# Fitting an antibody to the hydrophobic and acidic surfaces of a MoaD-related domain

This site asks a binder to handle two kinds of chemistry at once. Hydrophobic helical side chains lie beside acidic residues and a glycine-rich loop. Nonpolar surface generally benefits from burial, whereas a carboxylate pays for losing its water unless it finds a polar partner.

The target is a bacterial molybdopterin cofactor biosynthesis MoaD-related C-terminal domain-containing protein, and the binder is an antibody Fv.

Target sequence: MIETITRELRGLPEWVLREYFTKLGGLPQPDGSYAGDGWQARLIQQPDLKRGGMTFCVYRLEFSGEQDVLRVVWPQFELKILRPGG

Starting design: VH: EVKLQESGPGLVAPSQSLSITCTVSGFSSTSTVDNWVRQPPGKGLEWLGMISSDDTTAYNSALKSRLSISKDNSKSQVFLKMNSLQTDDTARYYCARSVFTGGRWYMTYWGQGTSVTVSS VL: DIELTQSPASLAVSLGQRATISCRASKSLSPLLSLLMFWYQQKPGQPPKLLIYLLSRRASGVPDRFWGSGSGTDFTLNIHPVEEEDAATYYCQHRFENIITFGAGTKLEIK

Computed backbone of the complex, before any changes:
């Protein structure tokens, strides 16, 4: 069964998110999504968020895959977006 | 249907370079990962390296200094180059492709392989 | 960095019995890395054929008498019941960050 996790990501530029996908074994697809073994992720650019003179990248993430694969893969990706850089 | 065909020199002298071409037919519109794998006579499989459709490469660390993988999308070809051949590089060389099908990377196509002998 | 040790190197099994082939990783694999285990079948004169992907999923056209399992350091391919066409060499394979490692292979014969 294919499951989809949706999140709004703020303050992470695309090249950082691409690196996180690559660490999970993901490769870019012609449609702009990233695909690994048993999972796929899509980033949908949103309008930038402006707060206090600062500008933040905003993406809507759609992370999908087989349920058993997501149980293992998603926590690893989620840790990255909660603790950027490490 | 995806089909792969390796083409190489057959016989190579020691210390020379090897060039093998993998020609792919049965074109797919999805992203791919192309791998090179060799098998010495009577022995097991050894992965050499890969190139993805976005030009990402990775190589077997023990062989990395001698390997180069490239491609030409207009001709549907993937290339393996290997320098400084020795007799223990004698093997059957395969190309193998994984395609993204139905949202998954679980199909792999293999060529028949091409035999390379390194001998004086 | 991960090495795979297959055992036994060769195995003779009677028709209809179970064959169990082991693949041991050089270090314990996390649940994520354990999913990236694959099995291949190679018959003489033929290229390898994918049997099992993502630890336990059968490739298209592979009968359900083949199954894979494992975690940590210990992974297995099981064949039950063994049929004559199963005589082949079997390889485990792991993928990590686009690096692929194969085991040395296990030759299965039908006695």

All structures and outcomes here are computational predictions, and none has been tested experimentally. H: and L: mark the binder's heavy and light chains, each numbered sequentially, while target residues have no prefix. Each step mutates the incumbent, the best design so far, and is compared with it.

## The rim of the interface

Step 1 makes H:D55G/H:Y106R/L:E97I, and predicted affinity is essentially unchanged. Neither heavy-chain position holds a steady contact before or after. In CDR-L3, isoleucine packs against K23, which the glutamate only brushes, while L:L35 loses V72. The gain and loss may offset each other, and the starting design remains the incumbent.

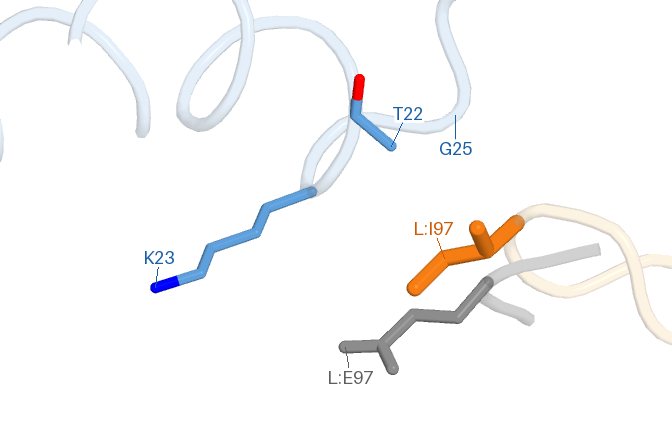
L:E97I near T22, K23 and G25, with the old side chain gray, the new one orange and target residues blue. Each close-up shows one of several predicted models, with close polar atoms joined by dashes; a bond that most other predictions lack is treated as absent in the text.

Step 2, H:S52D/H:T108D/L:L55A, is expected to hurt. Beforehand, H:S52 in CDR-H2 grazes L27 and the other positions make no lasting contact. The mutant cannot be placed reliably on the target, so its contacts offer no explanation. Adding carboxylates near an acidic site could be unfavorable, but no single mutation can be blamed. The set is discarded.

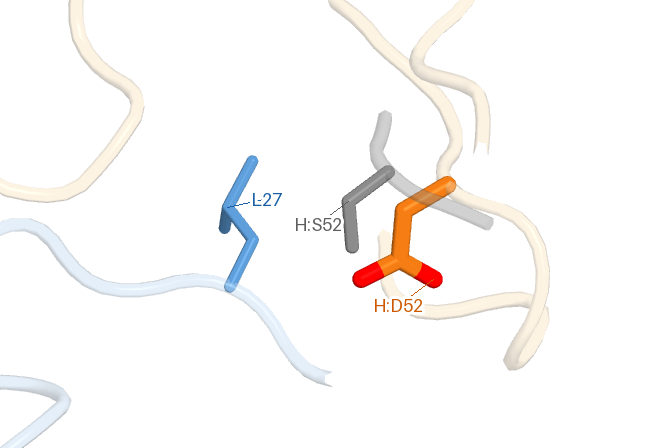
H:S52D beside target L27.

## CDR-L1 and the helices

With L:L32F in step 3, predicted affinity increases greatly. The leucine rests on V72 and V73, whereas phenylalanine keeps V73 and reaches L24 and Q76. The larger ring plausibly bridges the helices and buries more nonpolar surface. The gain comes even though H:W105 loses its packing with L27 and D37 and its hydrogen bond to the A35 backbone. This design becomes the incumbent.

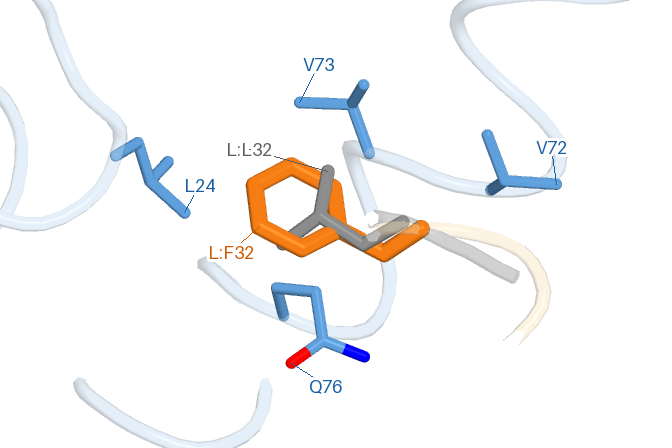
L:L32F among target L24, V72, V73 and Q76.

## Around D37

Step 4 introduces L:L54P in CDR-L2, which is expected to reduce affinity. Leucine lies against D37, but proline scarcely reaches it, and L:L36 loses D37 too. New contacts from H:R104 to D37 and from H:W105 to L27 and A35 do not compensate. Proline's short reach and constrained backbone may disturb the light chain's fit, and leucine stays.

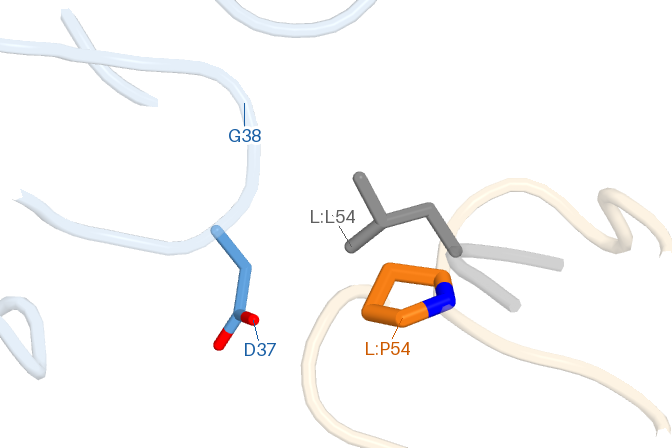
L:L54P next to target D37 and G38.

Predicted affinity decreases with L:L36V in step 5. Both side chains at this CDR-L1 position contact D37, and L:E97 gains packing with K23, so the contacts do not explain the loss. The shorter, beta-branched valine may fill the space less well, and it is not kept.

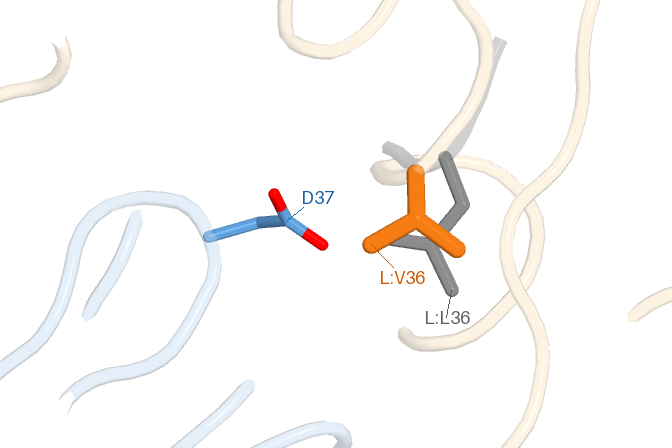
L:L36V beside target D37.

Step 6, L:F38Y, leaves predicted affinity about level. Phenylalanine only skims D37, while tyrosine hydrogen-bonds to it. Elsewhere H:F100 picks up Q29, H:W105 regains L27 and L:L35 meets V69. A new hydrogen bond may only repay the cost of stripping water from its partners. The incumbent stands.

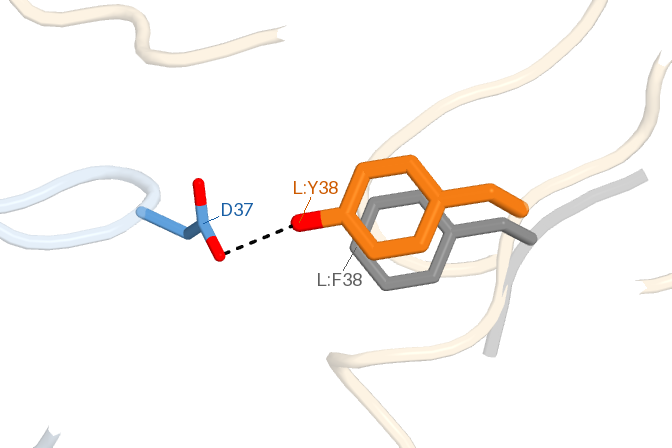
L:F38Y with target D37.

## Near L27 and L24

In step 7, H:S52I is expected to hurt. Serine already packs against L27 in this incumbent, and isoleucine does the same. H:V33 gains L27 and L:L35 gains V69, but H:S31 trades its hydrogen bond to Q29 for simple packing. The extra bulk may displace that polar pairing, and serine is retained.

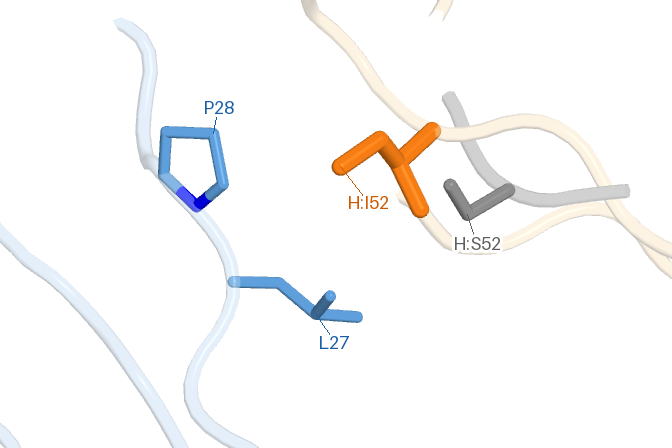
H:S52I near target L27 and P28.

Step 8 combines H:T32V/L:F32I, and predicted affinity decreases. The CDR-H1 position loses a faint contact with L27. In the light chain, isoleucine meets L24, V73 and Q76 just as phenylalanine does, while H:W105 gains L27 packing and hydrogen bonds to A35 and D37. A flat ring may cover the same partners better, although the paired mutations leave the cause uncertain. Neither is adopted here.

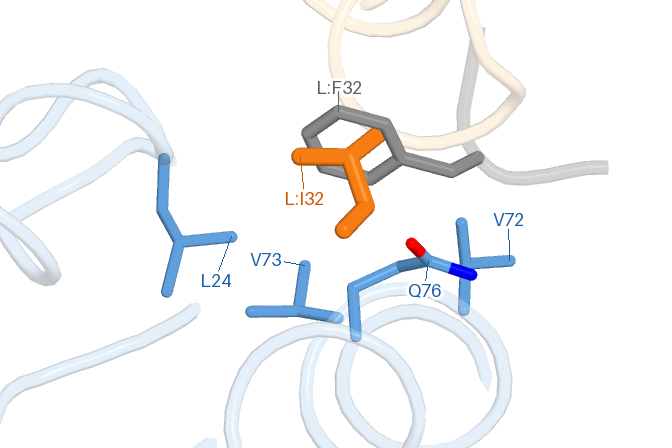
L:F32I among target L24, V72, V73 and Q76.

## CDR-H3 and CDR-L2

Step 9, H:W105R/L:R57V, is expected to enhance affinity. H:W105 has no steady contact in the incumbent, and its arginine replacement takes over the salt bridges to E66 and D68 from L:R57. The new L:V57 packs against D68, V69 and V72.

The pose shifts, and L:F32 gains Y20, K23 and F77 while giving up V73. H:D54 loses P28, and L:L36 loses D37. The mutations appear to preserve charge pairing while adding nonpolar cover on the helix, though neither is tested alone. Both enter the incumbent.

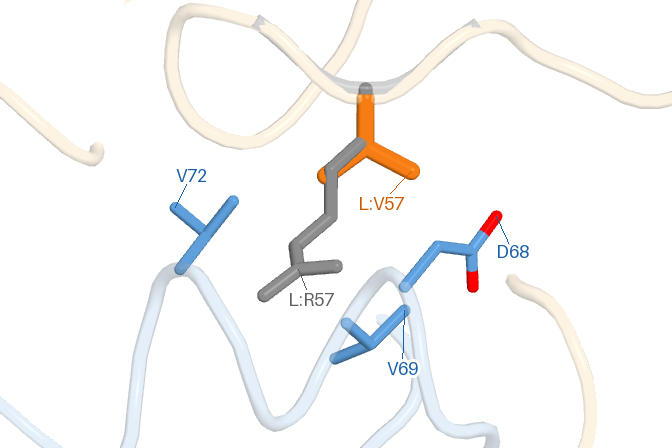
L:R57V by target D68, V69 and V72, with the old binder laid onto the new pose.

Step 10 brings H:F100W/L:L36F/L:S56Q, and predicted affinity decreases. In CDR-H3, tryptophan keeps A35 and G36 but exchanges L27 and D37 for G38, W39 and Q40. L:F36 contacts L24 as the leucine does, and both L:Q56 and L:L35 settle against V72. However, L:F32 loses Y20 and F77, and L:F38 loses D37. The larger side chains may collectively pry the L:F32 ring from its seat, and they are dropped.

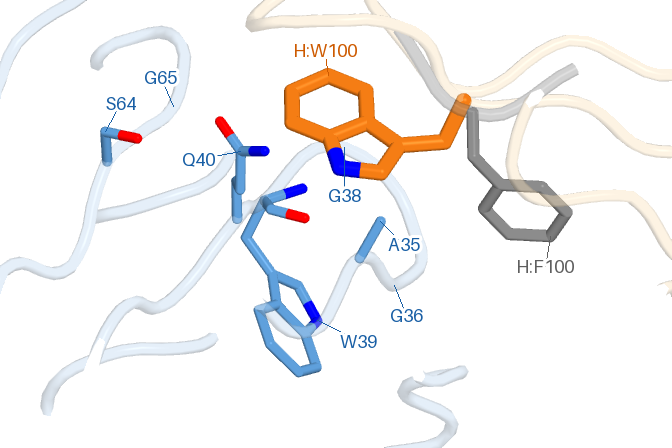
H:F100W near target A35, G36, G38, W39 and Q40.

## The outer loop positions

H:T30D in step 11 makes no appreciable difference to predicted affinity. Neither threonine nor aspartate engages the target from this CDR-H1 position, so the charge probably stays in water. The incumbent is retained.

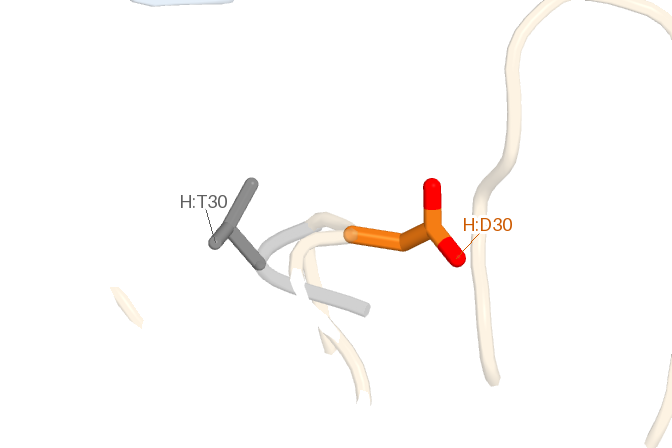
H:T30D, with no target residue close enough to draw.

Predicted affinity holds steady with H:T56I in step 12. This CDR-H2 position lacks a stable contact in either form, so the added hydrophobic surface apparently has nothing to cover. Threonine stays.

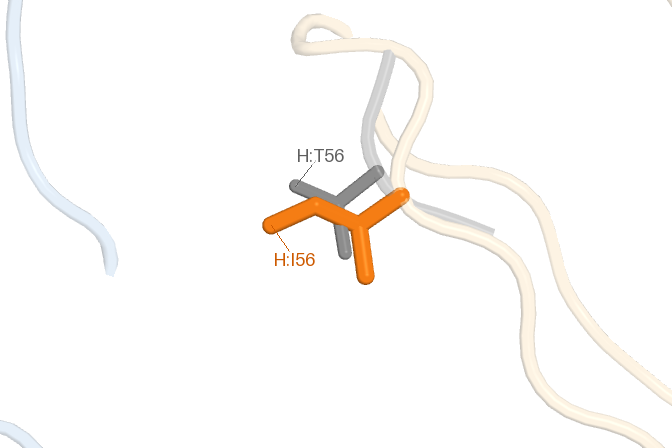
H:T56I, with no target residue within drawing range.

In step 13, H:T32V/H:S52A/L:L33S is expected to help. Neither heavy-chain position has a steady contact before or after, and the CDR-L1 serine gives up leucine's glancing touch on K23. Elsewhere, L:R95 gains a hydrogen bond to the G25 backbone. The benefit seems indirect, perhaps from loops settling differently, and cannot be assigned to one mutation. All three are carried forward.

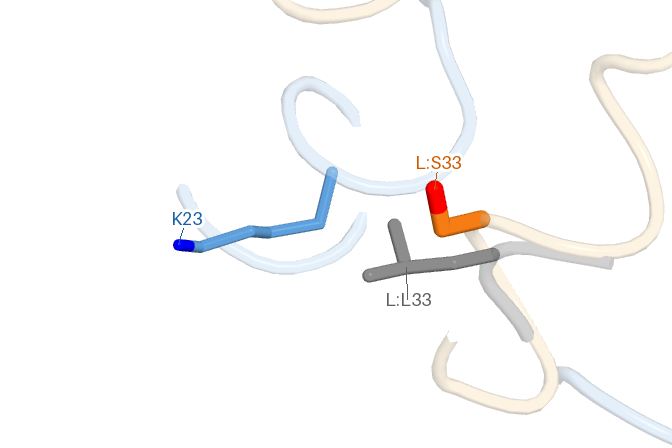
L:L33S beside target K23.

## Along the glycine-rich loop

With H:R105Y/L:L36S/L:Y53F in step 14, predicted affinity decreases sharply. The binder adopts a different pose, in which H:Y105 packs against L27 and G36 and hydrogen-bonds with Q29, A35 and D37, but the salt bridges to E66 and D68 are gone. L:S36 merely grazes D37, where leucine covers L24 and G25. Framework residue L:F53 loses the tyrosine's contacts with D37 and V69. Losing charge pairing and packing together probably outweighs the new hydrogen bonds, and the set is rejected.

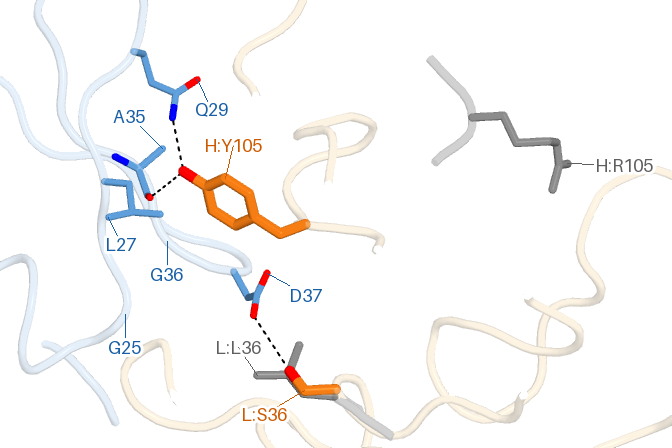
H:R105Y/L:L36S near target G25, L27, Q29, A35, G36 and D37, with the old binder laid onto the new pose.

Step 15, H:G102Y/L:L54I, is expected to be roughly neutral. Glycine in CDR-H3 lightly touches I2 and Q40, whereas tyrosine packs against Q29, A35 and Q40 and hydrogen-bonds to Q29. L:I54 keeps D37 and swaps V73 for V69. L:E97 gains a salt bridge with K23, while L:L35 loses V73. The contacts do not reveal why these additions bring no net benefit, and the incumbent stays.

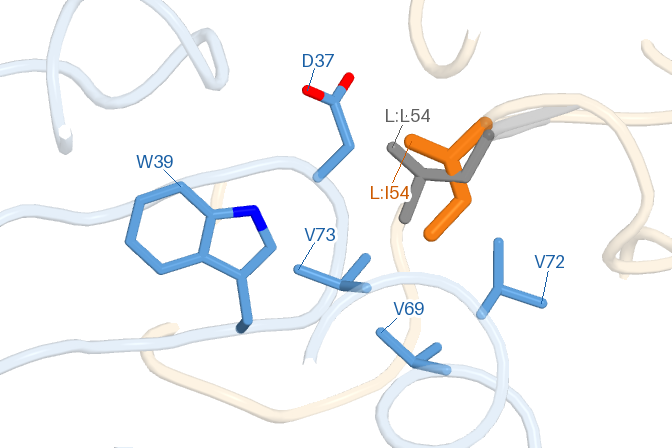
L:L54I among target D37, W39, V69, V72 and V73.

## The assembled interface

The best design is the incumbent from step 13, carrying H:T32V/H:S52A/H:W105R/L:L32F/L:L33S/L:R57V. Its predicted affinity is far higher than the starting design's, and its interface is modelled with confidence.

Final design: VH: EVKLQESGPGLVAPSQSLSITCTVSGFSSTSVVDNWVRQPPGKGLEWLGMIASDDTTAYNSALKSRLSISKDNSKSQVFLKMNSLQTDDTARYYCARSVFTGGRRYMTYWGQGTSVTVSS VL: DIELTQSPASLAVSLGQRATISCRASKSLSPFSSLLMFWYQQKPGQPPKLLIYLLSVRASGVPDRFWGSGSGTDFTLNIHPVEEEDAATYYCQHRFENIITFGAGTKLEIK

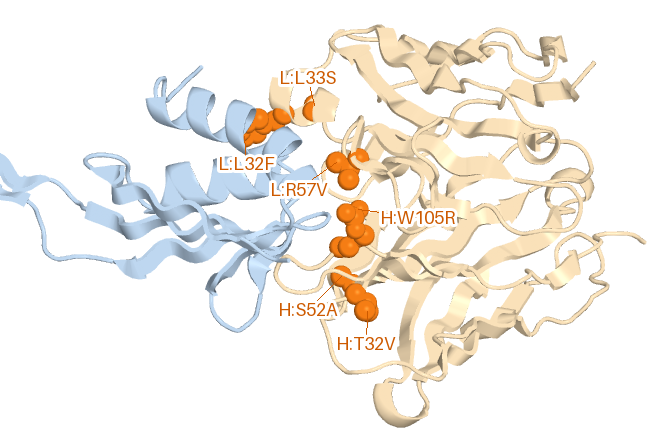
The whole final complex, with the target pale blue, the binder pale orange and side chains that differ from the start as orange spheres.

The predictions favor an aromatic anchor on the helices. L:F32, the only improvement isolated by a single mutation, sits among Y20, K23, L24, Q76, F77 and K80. Aliphatic side chains support it, with L:L35 on V73 and Q76, L:L36 on L24 and G25, and L:L54 on D37 and V73.

At the acidic edge, they favor positive H:R105 against E66 and D68 together with compact, nonpolar L:V57 on the adjoining helix. D37 pairs with L:R95 and is surrounded by the rings of H:F100, H:Y106, L:F38 and L:Y53, while H:S31 hydrogen-bonds to Q29. A small residue seems to suit H:52.

The predictions disfavor proline at L:54, valine at L:36 and isoleucine at H:52, along with combinations that loosen the anchor or remove the E66 and D68 salt bridges. Extra contacts alone do not reliably raise predicted affinity, so each should be weighed against what it disturbs elsewhere.